The target is a TubC N-terminal docking domain-containing protein from Bacillales, possibly a single domain of it.

Target sequence: MIELLSRCEREGNSLSLEGDGIRVENIAQLPANLKNEITANKNELIKALNRDLLAIENCILIGIPGTLYTWTVSRFTFAYVEYVDGEWIATRETYKPGVRTATSHKVIAKGNTFEYVFNEFVGYKNFITSNKK

Starting binder, an 81-residue minibinder: QIKAKLNKLGEEYDEELFKEVAIELLEENKDKVDYEKYVEILEDEENLEMIYIAFRRILEKGKFSIKYFFEVLIEALEFLQ

Co-folded model of the target and the binder:
Amino acid sequence: MIELLSRCEREGNSLSLEGDGIRVENIAQLPANLKNEITANKNELIKALNRDLLAIENCILIGIPGTLYTWTVSRFTFAYVEYVDGEWIATRETYKPGVRTATSHKVIAKGNTFEYVFNEFVGYKNFITSNKK
Amino acid sequence: QIKAKLNKLGEEYDEELFKEVAIELLEENKDKVDYEKYVEILEDEENLEMIYIAFRRILEKGKFSIKYFFEVLIEALEFLQ
Repeated sequence: MIELLSRCEREGNSLSLEGDGIRVENIAQLPANLKNEITANKNELIKALNRDLLAIENCILIGIPGTLYTWTVSRFTFAYVEYVDGEWIATRETYKPGVRTATSHKVIAKGNTFEYVFNEFVGYKNFITSNKK
Repeated sequence: QIKAKLNKLGEEYDEELFKEVAIELLEENKDKVDYEKYVEILEDEENLEMIYIAFRRILEKGKFSIKYFFEVLIEALEFLQ
């Protein structure tokens, strides 16, 4: 499913939400095998597109469509929302210059639903951003 | 091609290749970005390292697109500006 969103984009058939369905860019050029995969995975694609839309609405970047979202907290500190081992996890990692492994790793939230974890992540972002101003 | 270089970055840690790809992407979008300023940021070793680390988790997944790579790159460069 992750690969399906990226494959559609690479083929020039980017997917977006339209009403209760999926809009396919350049649909006249859509290969039959992609059409079949989109149809077979419609509900999961809609869920992934909704996750991407929530990120955009909250000024959080899409790293990998439907699966990984990122926000730069500060120099050498990065925050992520990611689907790992059957659940959603929001984390923060800090690095030291010259060191390839994180020197600090904190879980902001984790759970079975994206909406819960993502809302906790946005709350964290809003708290940090408000304190800097 | 940029796609081939991005696939290689997903397989190996290579800061110089990352810098090359980033500059190529900035050049292709020269009319949309502050190209000279962003290249100056990328020439600083610590800034380059910071930006590369921001991409590390994305690169490790190996299933990213040029569009989203570019958007994350610009956000990081704006943060350092």

The target's site spans strands bearing Leu61, Phe78, Tyr80 and Glu82, loops bearing Arg75, Phe76, Tyr95 and Arg100, and a helical patch around Ser6 and Glu9. The binder meets it mainly with helices 4 and 5. All structures here are computed, and every gain, loss or tie is an estimate rather than a measurement. Each trial swaps binder residues in the running best and is compared with that design.

Q: What does R56E, in helix 4, do to the starting design?

A: It scores below the start. Binder Arg56 hydrogen-bonds to the backbone of target Arg100, whereas Glu56 forms a salt bridge with that residue. Binder Glu46 and Glu49 also lose touch with target Phe76, so the new charge pair may not repay what is lost.

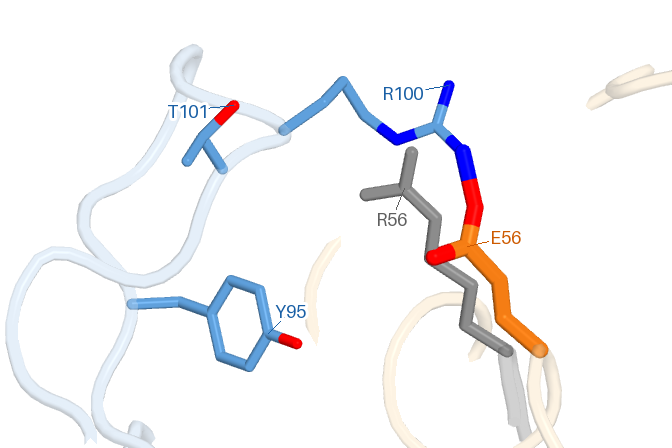
R56E beside target Tyr95, Arg100 and Thr101, with the old side chain gray, the new one orange and target residues blue. These views use one predicted model apiece and draw its polar contacts as dashes; a bond that most other predictions lack is treated as absent in the text.

Q: How do N47E in helix 4 and E75T in helix 5 fare together?

A: The calculation strongly disfavors them. Binder Glu47 replaces a hydrogen bond to target Arg75 with a salt bridge, and Thr75 still touches target Leu61. However, binder Glu49 loses its packing on target Phe76 and Pro97. Crowding another acid beside binder Glu46 might unsettle this region, but neither swap is tested alone.

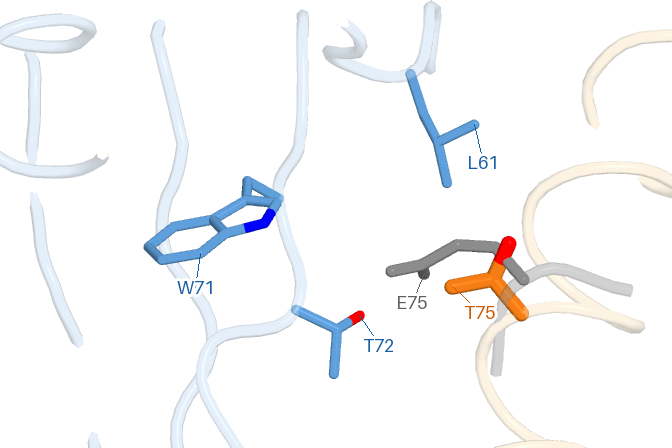
E75T with target Leu61, Trp71 and Thr72.

Q: What comes of M50Y with I53L, both in helix 4?

A: The pair underperforms in silico. Binder Leu53 keeps isoleucine's partners, while Tyr50 reaches target Thr72 but gives up Phe76, as do binder Glu46 and Glu49. A rigid ring may fit here less easily than flexible methionine.

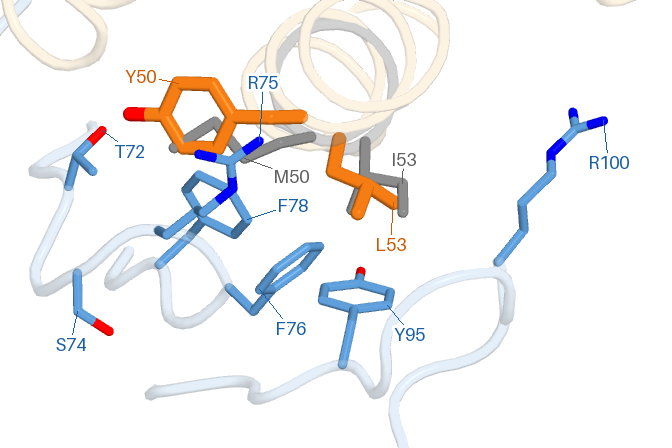
M50Y and I53L among target Thr72, Arg75, Phe76, Phe78 and Tyr95.

Q: How does R57A in helix 4 do alongside V72Y in helix 5?

A: Affinity is expected to fall. Binder Arg57 forms salt bridges with target Glu82 and Glu93 and a hydrogen bond with Thr91; alanine only touches Tyr80. Binder Tyr72 adds target Thr70 to its Leu61 contact. Leaving the acids without this positive partner is a plausible cost, though the swaps are not separated.

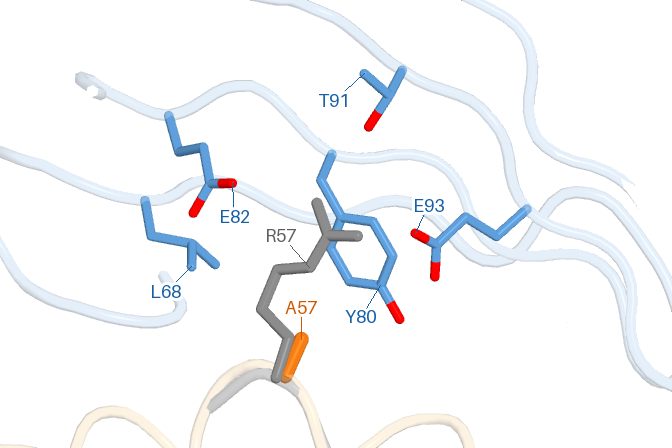
R57A with target Leu68, Tyr80, Glu82, Thr91 and Glu93.

Q: Does K3R, in helix 1, make a difference?

A: It scores about level with the running best and is not kept. Binder Lys3 has no steady target contact. Arg3 lies against target Arg10, where like charges may cancel any benefit of packing.

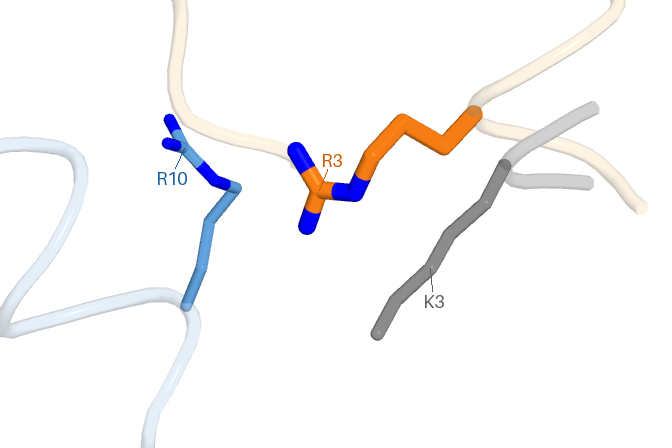
K3R beside target Arg10.

Q: What about E11K, also in helix 1?

A: The calculation is essentially indifferent, so the start stays. Neither side chain makes a lasting contact with the target, which probably explains why reversing the charge matters so little.

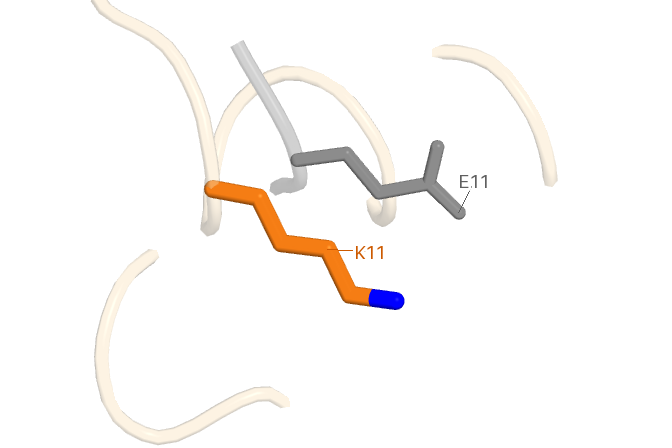
E11K, with no target residue near enough to draw.

Q: How does E46Y, in helix 4, compare?

A: It is disfavored by the calculation. Binder Tyr46 rests on target Arg75, Phe76 and Pro97 just as glutamate does, but cannot form the salt bridge to Arg75. That points to the negative charge as the useful feature.

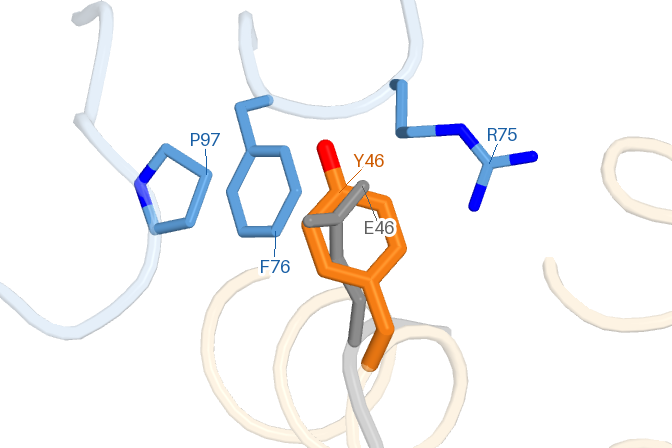
E46Y with target Arg75, Phe76 and Pro97.

Q: What follows from Y13Q in a loop and K61N in helix 4?

A: Together they score below the running best. Binder Gln13 loses tyrosine's packing on target Arg100, although binder Glu15 and Tyr52 now engage that residue. Binder Asn61, short and neutral, keeps target Ile64 but loses the salt bridge to Glu82. Either loss could be responsible.

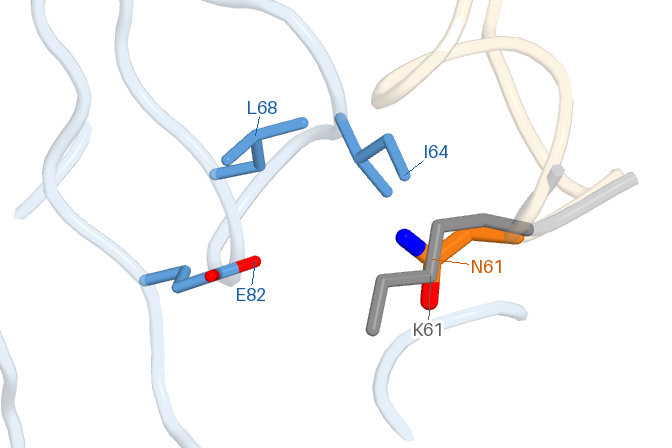
K61N with target Ile64, Leu68 and Glu82.

Q: What happens with E46W and A54Y, both in helix 4?

A: They are expected to reduce affinity. Binder Trp46 loses target Arg75 and its salt bridge. Binder Tyr54 hydrogen-bonds to target Thr70 and packs against Phe78 and Tyr80, but binder Met50 comes away from Arg75 and Phe78. The added bulk may displace existing contacts.

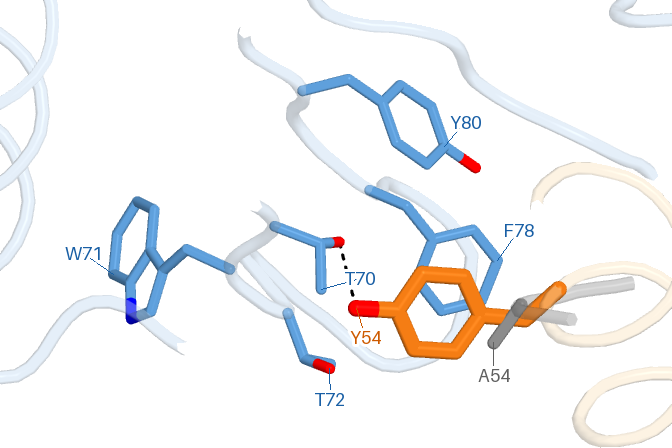
A54Y with target Thr70, Thr72, Phe78 and Tyr80.

Q: How do the loop swaps K63R and S65A fare?

A: This design underperforms in silico. Where binder Lys63 only grazes the target, Arg63 forms a salt bridge with target Glu3 and a backbone hydrogen bond to Ser6. Binder Ala65 lacks the hydroxyl that bonds serine to target Glu9, a loss that may outweigh those gains.

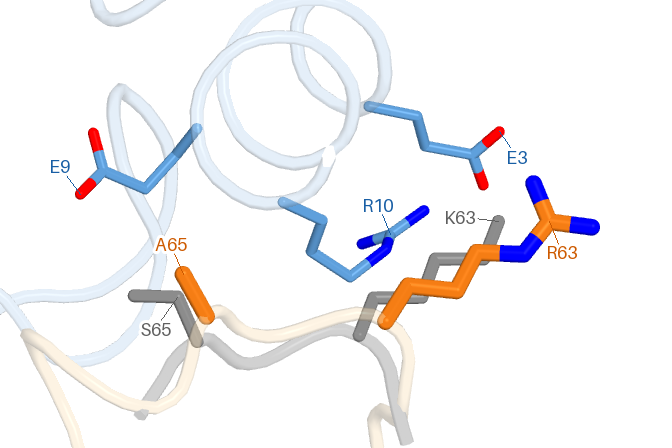
K63R and S65A with target Glu3, Glu9 and Arg10.

Q: What is the effect of Y68L with F79Q, in helix 5?

A: The pair scores far below the running best. Binder Leu68 keeps target Pro65 but loses Ile62, and Gln79 keeps target Thr72 but loses Ser74 and Arg75. The broad aromatic rings probably cover surface that their replacements cannot, though their separate shares are unknown.

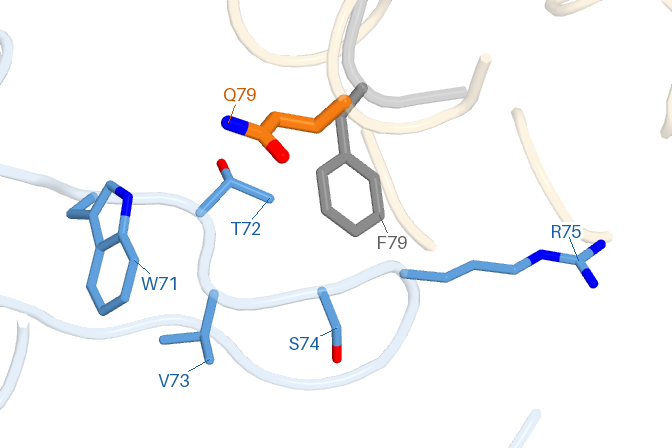
F79Q with target Thr72, Ser74 and Arg75.

Q: What does A54G do in helix 4?

A: It is favored by the calculation and becomes the running best. Binder Ala54 packs against target Phe78; Gly54 instead makes a backbone hydrogen bond to Tyr80. Glycine usually destabilizes helices, but removing the methyl group may let this backbone approach the target's rings more closely.

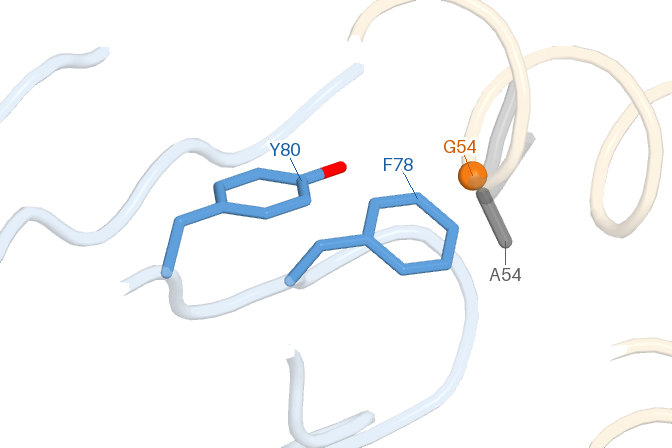
A54G with target Phe78 and Tyr80.

Q: With Gly54 in place, how does the loop swap S65L compare?

A: A large drop in affinity is predicted. Binder Leu65 touches target Ser6 and Glu9 but loses serine's hydrogen bond to Glu9. Binder Lys67 gains a salt bridge with that acid, yet helix 4 sheds contacts with target Phe76 and Leu68. As with alanine, the missing hydroxyl may matter, and leucine's bulk may also shift the binder.

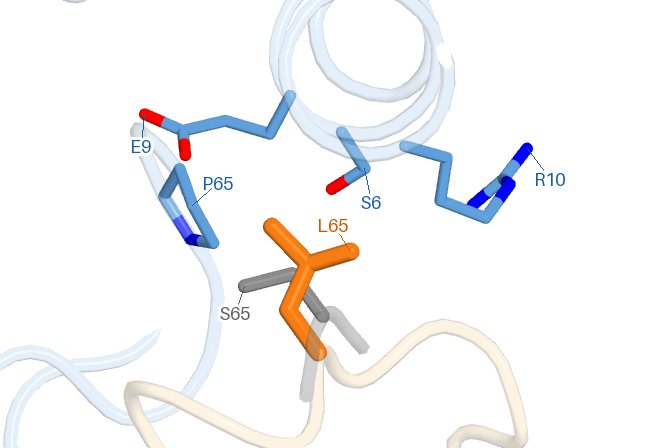
S65L with target Ser6, Glu9, Arg10 and Pro65.

Q: What results from I53L in helix 4 with K63G in the loop after it?

A: The combination outperforms the running best in silico, and both swaps carry forward. Binder Leu53 keeps target Phe76 and Tyr95 but releases Phe78. Binder Gly63 trades lysine's glancing contacts for a backbone hydrogen bond to target Ser6. Binder Lys61 gains target Thr67, Leu68 and a hydrogen bond to the Tyr83 backbone, while binder Arg57 loses its bond to Thr91. A more flexible loop may seat the helix end better, but neither swap can be credited alone.

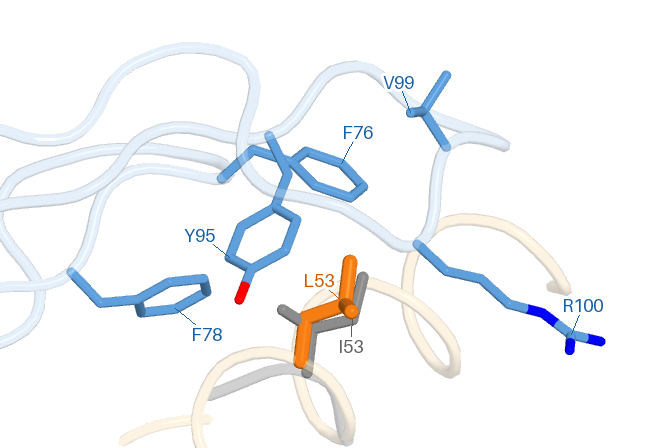
I53L with target Phe76, Phe78, Tyr95 and Arg100.

Q: How does K3R in helix 1 fare in this new setting?

A: The calculation sees little difference, and the swap is dropped. Binder Lys3 already sits near target Arg10; arginine adds packing but leaves the like charges side by side.

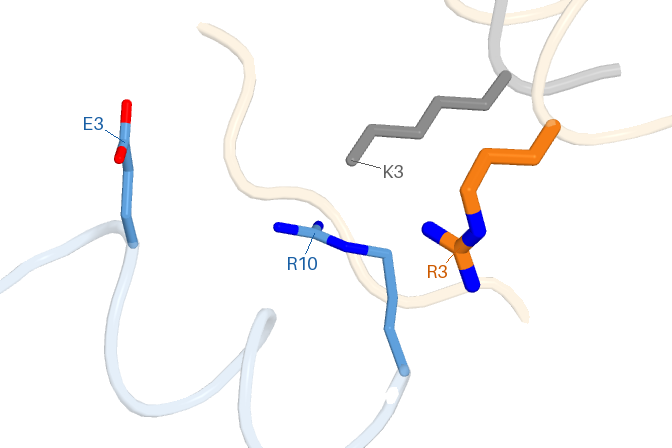
K3R with target Glu3 and Arg10.

Q: What do E49K and G54A, in helix 4, bring?

A: They are heavily disfavored by the calculation. Binder Lys49 only touches target Gly98, losing glutamate's hydrogen bond to that backbone and its packing on Phe76 and Pro97. Binder Ala54 regains target Phe78 but forfeits the bond to Tyr80. This reverses an earlier gain, so both swaps may contribute.

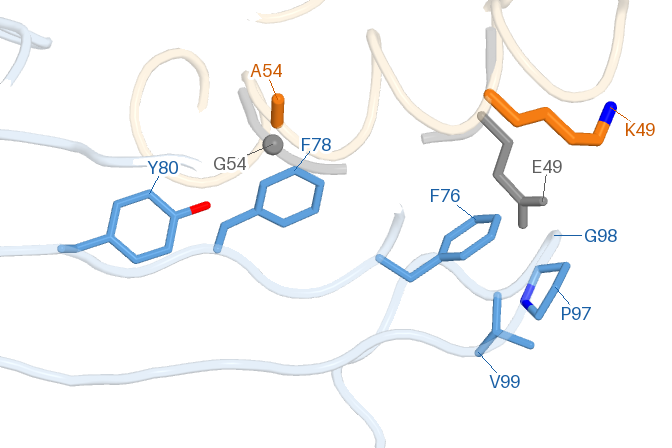
E49K and G54A with target Phe76, Phe78, Tyr80, Pro97 and Gly98.

Q: How does E75Q, in helix 5, compare?

A: Predicted affinity is about unchanged, and glutamate stays. Binder Gln75 rests on target Leu61 as Glu75 does, suggesting that this contact needs no charge.

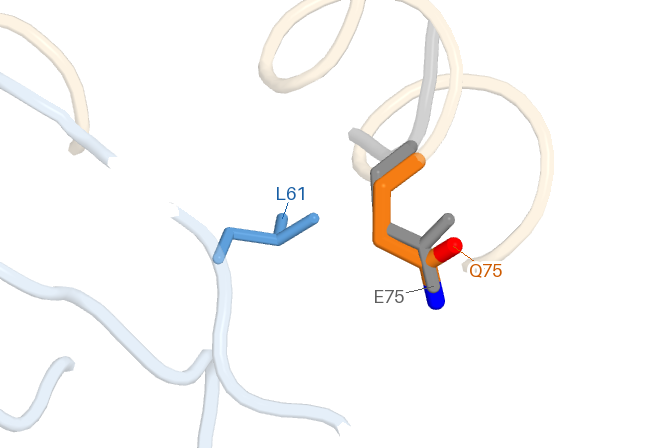
E75Q beside target Leu61.

Q: What does R57K do in helix 4?

A: It roughly ties with the running best and is not adopted. Binder Lys57 preserves the salt bridges to target Glu82 and Glu93 and the packing on Tyr80, and also touches Leu68. Either long, positive side chain appears to serve.

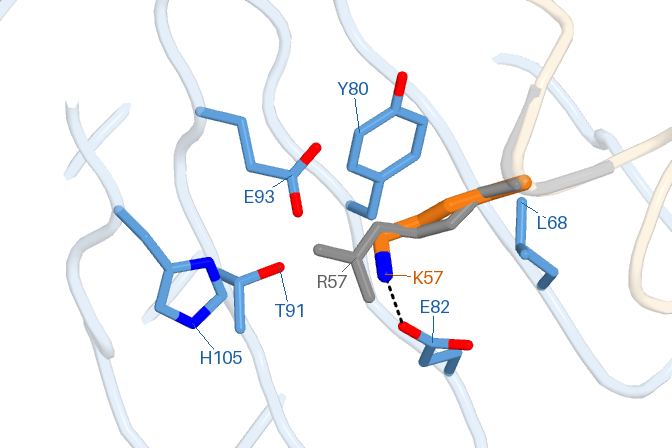
R57K with target Leu68, Tyr80, Glu82 and Glu93.

The best design overall carries I53L, A54G and K63G. It scores far above the start, and its interface is predicted with confidence.

Final sequence: QIKAKLNKLGEEYDEELFKEVAIELLEENKDKVDYEKYVEILEDEENLEMIYLGFRRILEKGGFSIKYFFEVLIEALEFLQ

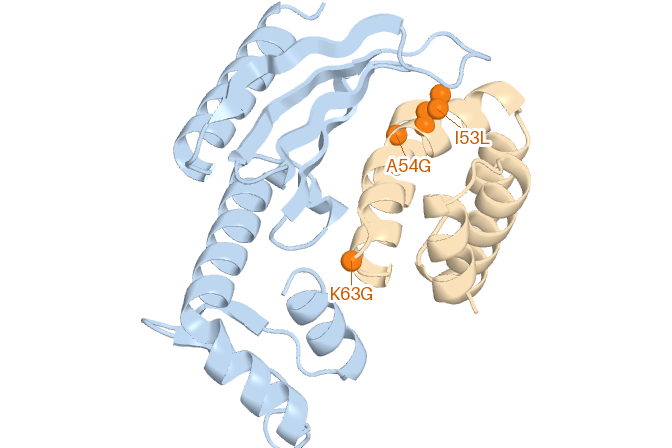
The final complex, with the target pale blue, the binder pale orange and side chains that differ from the start as orange spheres.

For this target, the predictions favor a binder whose helix 4 carries matching charges: an acid at position 46 for target Arg75, and arginine or lysine at 57 for target Glu82 and Glu93. They also favor binder Arg56 against the backbone of target Arg100, glycine at 54 beside target Tyr80, and serine at 65 for target Glu9.

Evidence from paired swaps is less certain. It supports binder Leu53 together with Gly63, and keeping Glu49 and Met50 near target Phe76, Lys61 near target Glu82, and the aromatic Tyr68 and Phe79 on helix 5. Binder positions 3, 11 and 75 tolerate the single swaps tried.

The predictions argue against bulky rings at binder positions 46, 50 and 54, nonpolar replacements for Ser65, and stripping positive charge from the face that meets the target's acids. A new salt bridge is no guarantee of a computed gain, especially when packing on target Phe76 or an existing hydrogen bond is lost along the way.